The target is a 4Fe-4S dicluster domain-containing protein, or possibly one domain of it, from a Syntrophomonadaceae bacterium.

Target sequence: MKRIFVNAEACTGCGLCQLLCSVHKTGQWHPALARIKIKEMPELELNVPVLCLHCSNPPCEVYCVMNLIYKDPNTGYTLRREDKCIGCRACEIACPFSAAVMDPIREVVVNCDLCEGDPLCVSGCPEGALLYMEDSEAGERKRKAAVSLGAWRASRPRDGRGSL

The starting design is a 78-residue minibinder: QELEEMIEMFMKLKGKAGKRYDKLMKVLKLLLKLMKEMEEEAEEGDEGPEEIEEQLEEGRKLFKLLVRHMAAMIEADQ

The two are predicted to dock like this:
Amino acid sequence: MKRIFVNAEACTGCGLCQLLCSVHKTGQWHPALARIKIKEMPELELNVPVLCLHCSNPPCEVYCVMNLIYKDPNTGYTLRREDKCIGCRACEIACPFSAAVMDPIREVVVNCDLCEGDPLCVSGCPEGALLYMEDSEAGERKRKAAVSLGAWRASRPRDGRGSL
Amino acid sequence: QELEEMIEMFMKLKGKAGKRYDKLMKVLKLLLKLMKEMEEEAEEGDEGPEEIEEQLEEGRKLFKLLVRHMAAMIEADQ
């Protein structure tokens, strides 16, 4: 399963990923419409890109009162029936990363869909802070980085599956 | 004006890179269109909102950053 991994140490906070996401997903340019958010952490001197990790046991699925969120059995990605969403935002609150986001125009909650395997935020990041790779490849890179530098740990969203 | 020239330069470079950058190019062109529409609305209103002009300046910075990055990726692929 390929996912987007974050190296926050490389992120400059420029916001290009948010621009690319909002324009590509909605045709409009606004950070609020992006499904990736830059979290500024000035106390750590970091900017952290936050997006859906497609968790294997997603809290968002559990807390959706309309039962609209599910795992695709073939890909393992978290999907939504957006057309039936009532905009209650329970899934956004339940997400430990707050990676589900309210679309303020459609008034539904959405999450990163990896641009169907071609994530523009990855290819468009000039600093290489976003990486699209298999979980197994990410694990090997993390082990190599731990020998050289532990910076990858600071950028990792919390999920129960991996150290990235 | 400057942004349009950057797109034309990138179009020439993209011809060598194939389809890899097609989605990014679509976003660049759409962003340029959106920025032109915002500029026209600000001029017609006599007093464009300060927020629109701040967003346009941000857009110009990010547009240039993206085009330079794409050009660097194309050169690295060669």

The site combines a largely hydrophobic helical surface, including target Leu16, Leu19, Leu20, Val23 and Leu120, with loops bearing target Cys14, Gly27, Trp29, Asp118 and Pro126. The binder meets it with its second and third helices.

All structures and binding outcomes here are computed rather than measured. Each mutant edits the current lead, the best binder so far, and is compared with it. Residues belong to the binder unless marked as the target's.

## Mutant 1

Problem: Should E40R+K61R be considered a gain-of-binding variant?

Solution: Yes, it is predicted to gain binding. Arg61 in helix 3 hydrogen-bonds to the backbone of target Cys14, whereas Lys61 has no steady contact. Position 40 has none before or after. Arginine's longer reach at 61 may help, though neither edit is tested alone. Both carry forward.

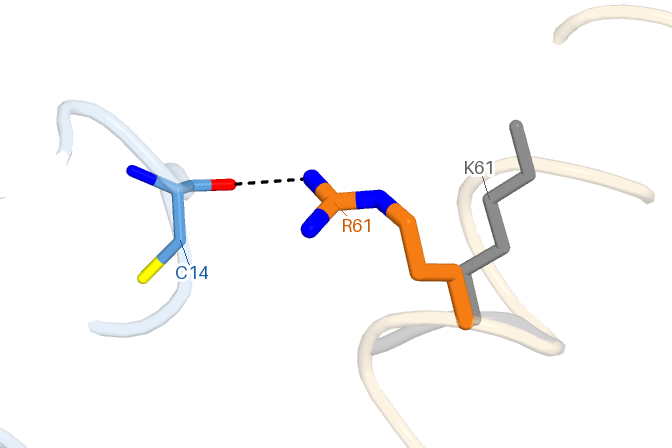
K61R beside target Cys14, with the old side chain gray, the new one orange and the target blue. The close-ups each come from a single predicted structure, whose polar contacts are dashed; the text counts only contacts that most of the models share.

## Mutant 2

Problem: Does L31W+H69F impair binding to the target?

Solution: Yes, predicted binding is severely impaired. In the current lead, Leu31 in helix 2 rests against target Leu19 and Trp29, while His69 in helix 3 hydrogen-bonds to the backbone of target Ser123. Tryptophan may be too bulky, but the mutant cannot be placed reliably.

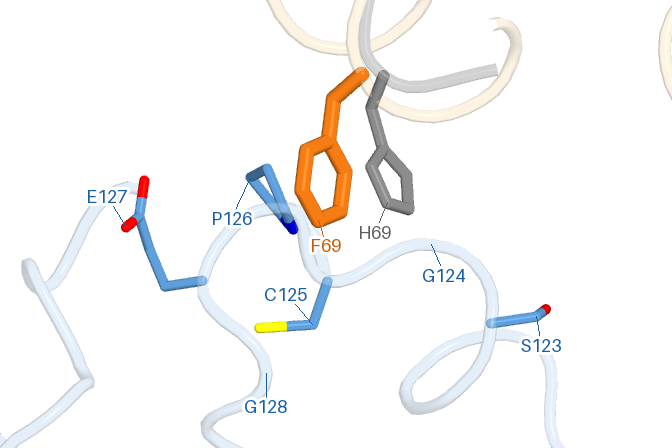
H69F overlaid on the lead's pose, near target Ser123 through Gly128.

## Mutant 3

Problem: How does predicted affinity change with K23R+L66I?

Solution: Predicted affinity falls sharply, leaving no dependable pose. Lys23 forms a salt bridge with target Asp118, and Leu66 touches target Leu16. The edits preserve charge and hydrophobicity, suggesting that shape matters at one or both positions.

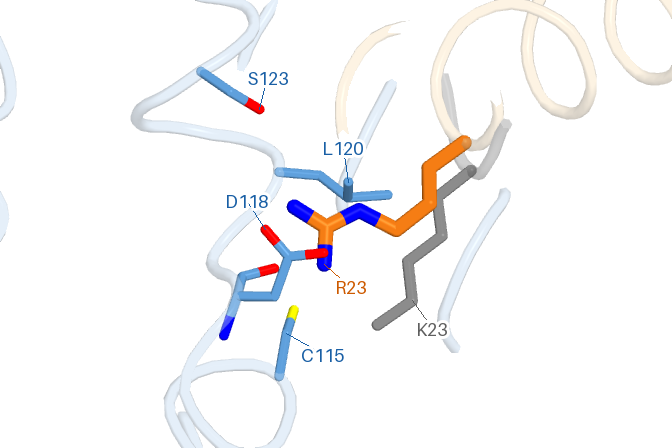
K23R overlaid on the lead's pose, near target Asp118 and Leu120.

## Mutant 4

Problem: Is L62I+M73R a gain-of-binding variant?

Solution: No, it loses much of its predicted binding. Ile62 keeps target Leu16 and Leu19 but loses target Gly15. Although Arg73 adds a hydrogen bond to the backbone of target Ser123, the Lys23 salt bridge and some Leu24 packing disappear. Isoleucine's branching near the backbone may shift how the helices sit.

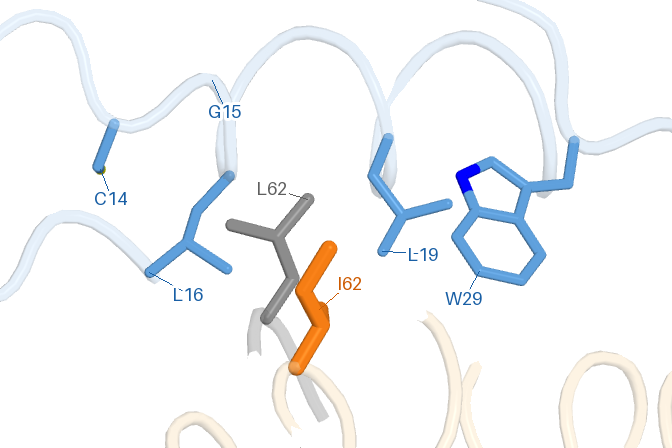
L62I with target Gly15, Leu16 and Leu19.

## Mutant 5

Problem: Does Q55R+L62V impair binding?

Solution: Yes, modelled binding is impaired. Arg55 lies against target Trp29 as glutamine does, while Val62 loses target Gly15. Valine and isoleucine share this loss, hinting that leucine's reach suits position 62.

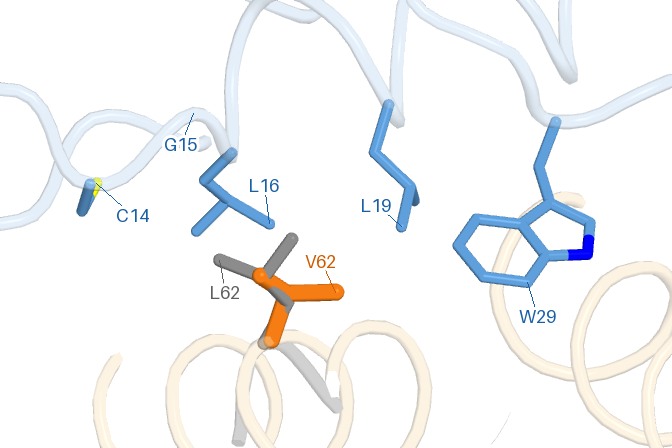
L62V with target Gly15, Leu16 and Leu19.

## Mutant 6

Problem: What happens to predicted affinity with L31R+R61T?

Solution: Predicted affinity drops steeply, and the binder's placement becomes uncertain. Arg31 would bring charge into leucine's hydrophobic spot between target Leu19 and Trp29. Thr61 is probably too short to reach target Cys14.

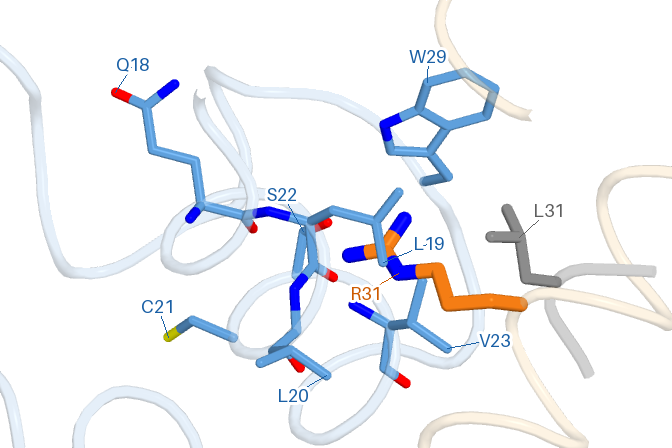
L31R overlaid on the lead's pose, near target Leu19 and Trp29.

## Mutant 7

Problem: Should R61K+L65F count as a gain of binding?

Solution: No, a large loss is predicted, with no trustworthy pose. Leu65 fits against target Cys14, Leu16 and Pro126, where a rigid ring may not. Since the starting design docks with Lys61, Phe65 is the likelier cause.

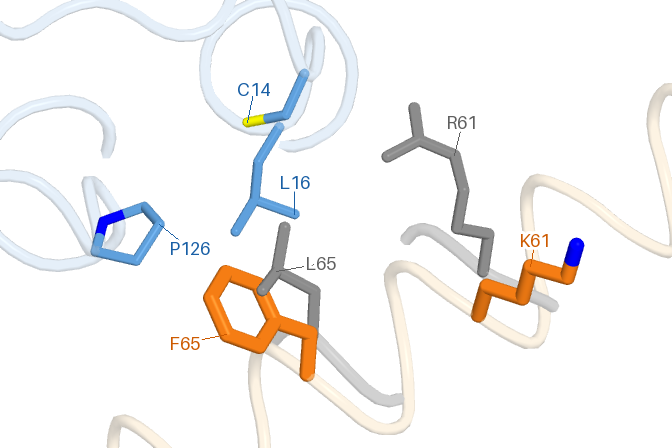
R61K+L65F with target Cys14, Leu16 and Pro126.

## Mutant 8

Problem: Does R61Y+H69F impair binding?

Solution: No; predicted binding is left about the same, and the current lead stays. The hydrogen bonds to target Cys14 and Ser123 vanish, but Phe69 keeps histidine's packing against target Gly124, Cys125 and Pro126. New contacts from Leu24 and Leu66 to target Gly124 may offset the lost bonds and reduced packing by Leu62 and Leu65. This tolerance of Phe69 also casts suspicion on Trp31 in mutant 2.

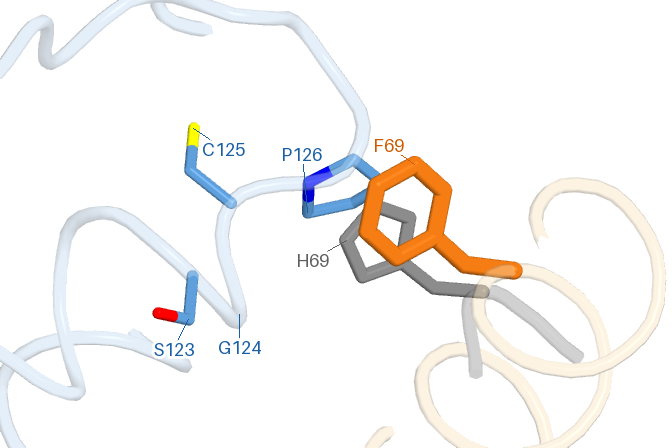
H69F with target Ser123 through Pro126.

## Mutant 9

Problem: How does predicted affinity respond to M35F+L62W?

Solution: Predicted affinity falls greatly. Met35 only grazes target Trp29, whereas Leu62 nestles against target Gly15, Leu16 and Leu19. Tryptophan could overfill that space, though no reliable structure shows it.

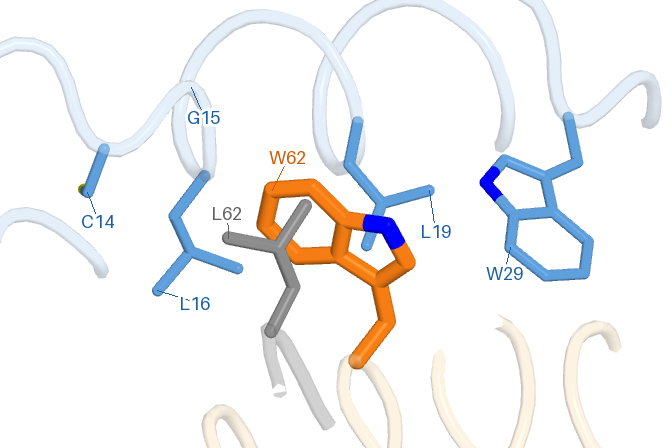
L62W with target Gly15, Leu16, Leu19 and Trp29.

## Mutant 10

Problem: Does L30M+Q55L gain binding?

Solution: No, it loses heavily in predicted binding and finds no clear pose. Leu30 in helix 2 contacts target Val23 and Gly27, and Gln55 in helix 3 contacts target Trp29. Losing a polar group at 55 might matter, but these contacts leave the size of the loss unexplained.

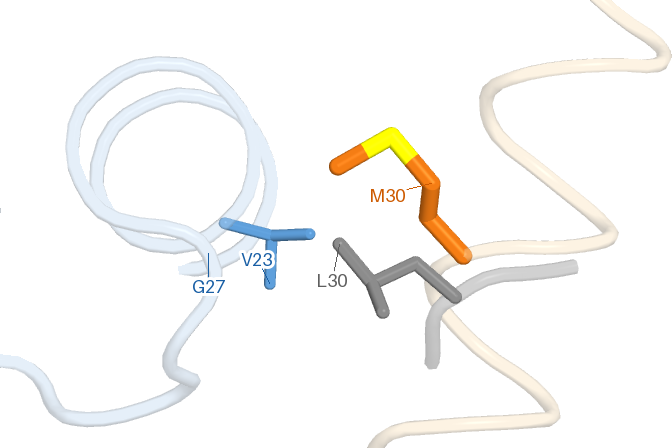
L30M overlaid on the lead's pose, near target Val23 and Gly27.

## Mutant 11

Problem: Is binding impaired by G59F+H69Y?

Solution: Yes, computed binding is badly impaired. Phe59 adds packing against target Leu19 and Trp29, while Tyr69 keeps its loop packing but loses the bond to target Ser123. Leu24 and Val27 both lose target Leu20, and Val27 also loses target Val23. A ring in place of glycine may wedge helix 2 away.

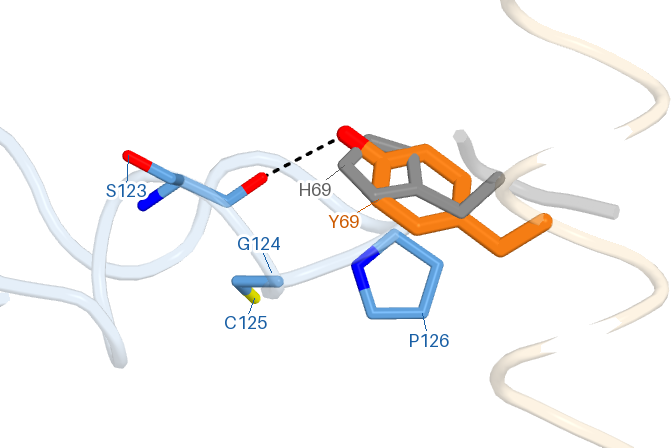
H69Y with target Ser123 through Pro126.

## Mutant 12

Problem: What change in predicted affinity follows V27F+L66S?

Solution: Predicted affinity plunges, and the new contacts are uncertain. Phenylalanine may crowd Val27's place among target Leu20, Val23 and His24, while small, polar Ser66 would cover target Leu16 poorly.

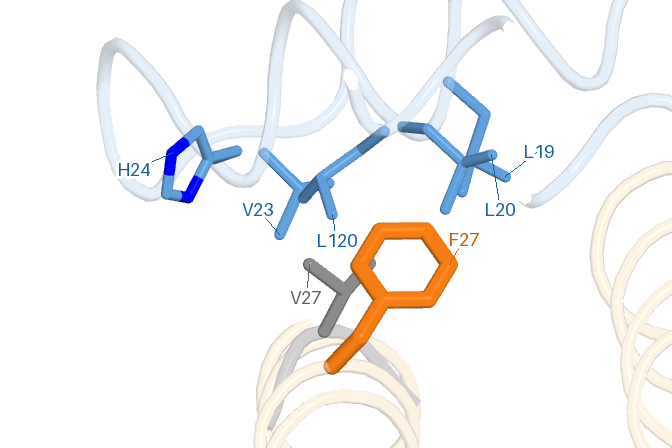
V27F overlaid on the lead's pose, near target Leu20, Val23 and His24.

## Mutant 13

Problem: Is L34H+E58F a gain-of-binding variant?

Solution: No, predicted binding is far weaker, without a convincing pose. Leu34 leans on target Gln28, and Glu58 just brushes target Cys14 and Trp29. Both edits change shape and polarity, but these modest contacts offer no clear explanation.

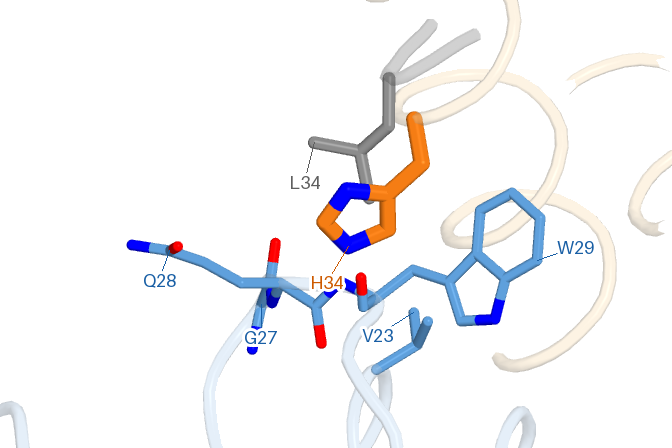
L34H overlaid on the lead's pose, near target Gln28 and Trp29.

## Mutant 14

Problem: Does L62W+L65N impair binding?

Solution: Yes, severe impairment is predicted, and the docking is unresolved. Both leucines cover target Leu16 from neighbouring turns of helix 3. Excess bulk at 62, a polar amide at 65, or both could spoil this patch.

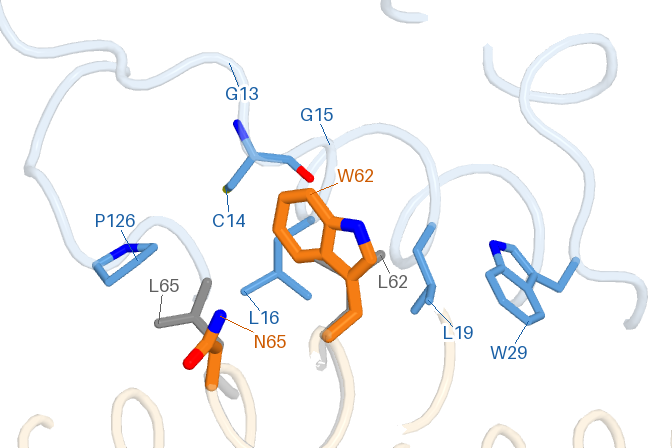
L62W+L65N overlaid on the lead's pose, near target Cys14, Leu16 and Leu19.

## Mutant 15

Problem: How does K23Y+L65W affect predicted affinity?

Solution: Predicted affinity falls a long way, with no reliable placement. Tyr23 lacks the charge to pair with target Asp118, and Trp65, like Phe65 earlier, may be too large beside target Leu16 and Pro126.

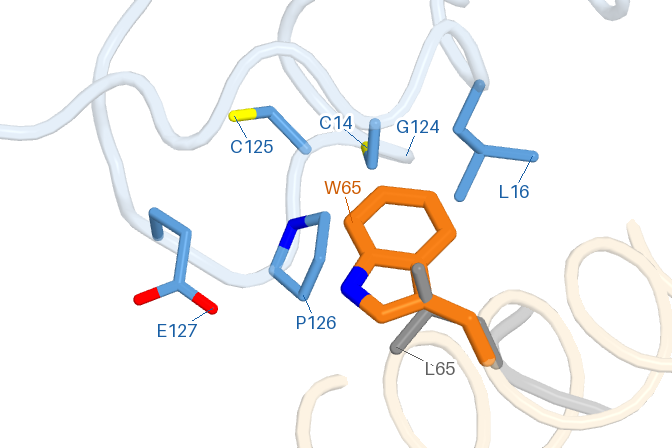
L65W overlaid on the lead's pose, near target Cys14, Leu16 and Pro126.

## Mutant 16

Problem: Should L30R+Q55H be considered a gain-of-binding variant?

Solution: Yes, a large gain is predicted, and both edits join the current lead. Arg30 keeps leucine's packing against target Val23 and Gly27 and adds a hydrogen bond to that glycine's backbone. Arginine suits such a spot because its stem can pack while its tip donates hydrogen bonds.

His55 stays against target Trp29 and bonds to its backbone, as Gln55 does in the starting design but not in mutant 1. Adding bonds without sacrificing packing plausibly explains the gain, though each edit's share is unknown.

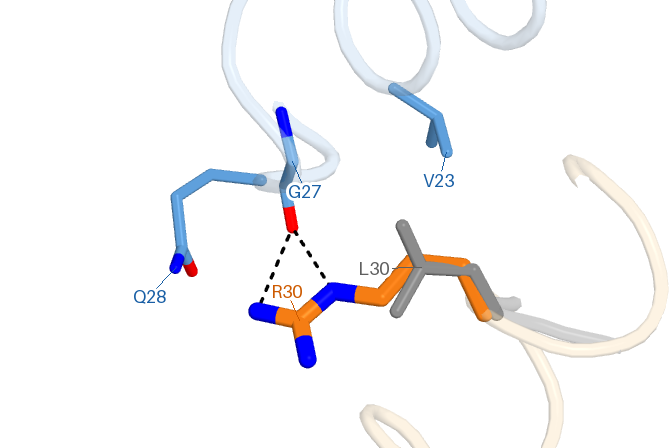
L30R with target Val23, Gly27 and Gln28.

## Mutant 17

Problem: Does A72R+D77Q impair binding?

Solution: Yes, binding is expected to weaken. Neither original residue steadily contacts the target; Arg72 merely skims target Pro126, and Gln77 stays clear. Contacts do not explain the loss, although both edits make helix 3 more positive.

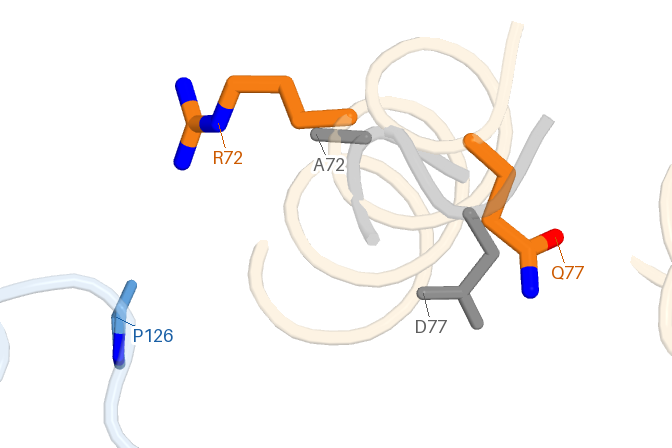
A72R+D77Q with target Pro126.

## Mutant 18

Problem: What does L34I+H69Q do to predicted affinity?

Solution: Predicted affinity falls sharply. Gln69 retains the bond to target Ser123 but loses target Cys125. Ile34 gains contact with target Trp29 as Met38 loses it. Together with mutant 8, this suggests that ring packing at 69 may matter more than the hydrogen bond, though Ile34 could also be responsible.

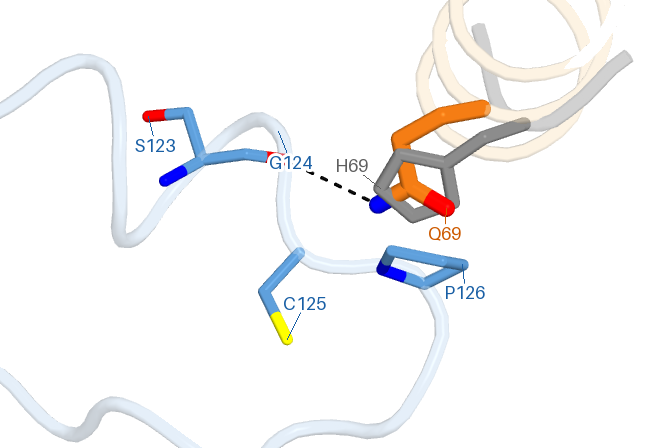
H69Q with target Ser123 through Pro126.

## What the target wants

The best design is mutant 16, carrying L30R+E40R+Q55H+K61R. Its modelled interface is confident, and its predicted binding is far better than the starting design's.

Final sequence: QELEEMIEMFMKLKGKAGKRYDKLMKVLKRLLKLMKEMEREAEEGDEGPEEIEEHLEEGRRLFKLLVRHMAAMIEADQ

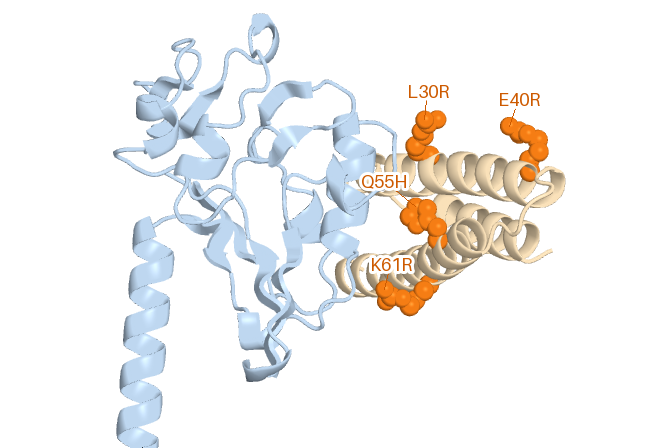
The final complex, with the target pale blue, the binder pale orange and side chains that differ from the start as orange spheres.

The predictions favor an aliphatic centre, with Leu24, Val27, Leu31, Leu62, Leu65 and Leu66 covering the target's hydrophobic helices. Nearby, Lys23 supplies a positive charge for target Asp118, while Leu34 and Met38 meet target Gln28 and Trp29.

Around that centre, they favor hydrogen bonds to loop backbones: Arg30 to target Gly27, His55 to target Trp29 and Arg61 to target Cys14. Position 69 appears to suit a histidine or phenylalanine ring, and the bonds at 61 and 69 seem replaceable.

The predictions argue against aromatic bulk at 27, 31, 59, 62 or 65, against isoleucine or valine replacing the central leucines, and against polar or charged residues in that centre. Because every mutant pairs two edits, these single-position preferences remain inferences.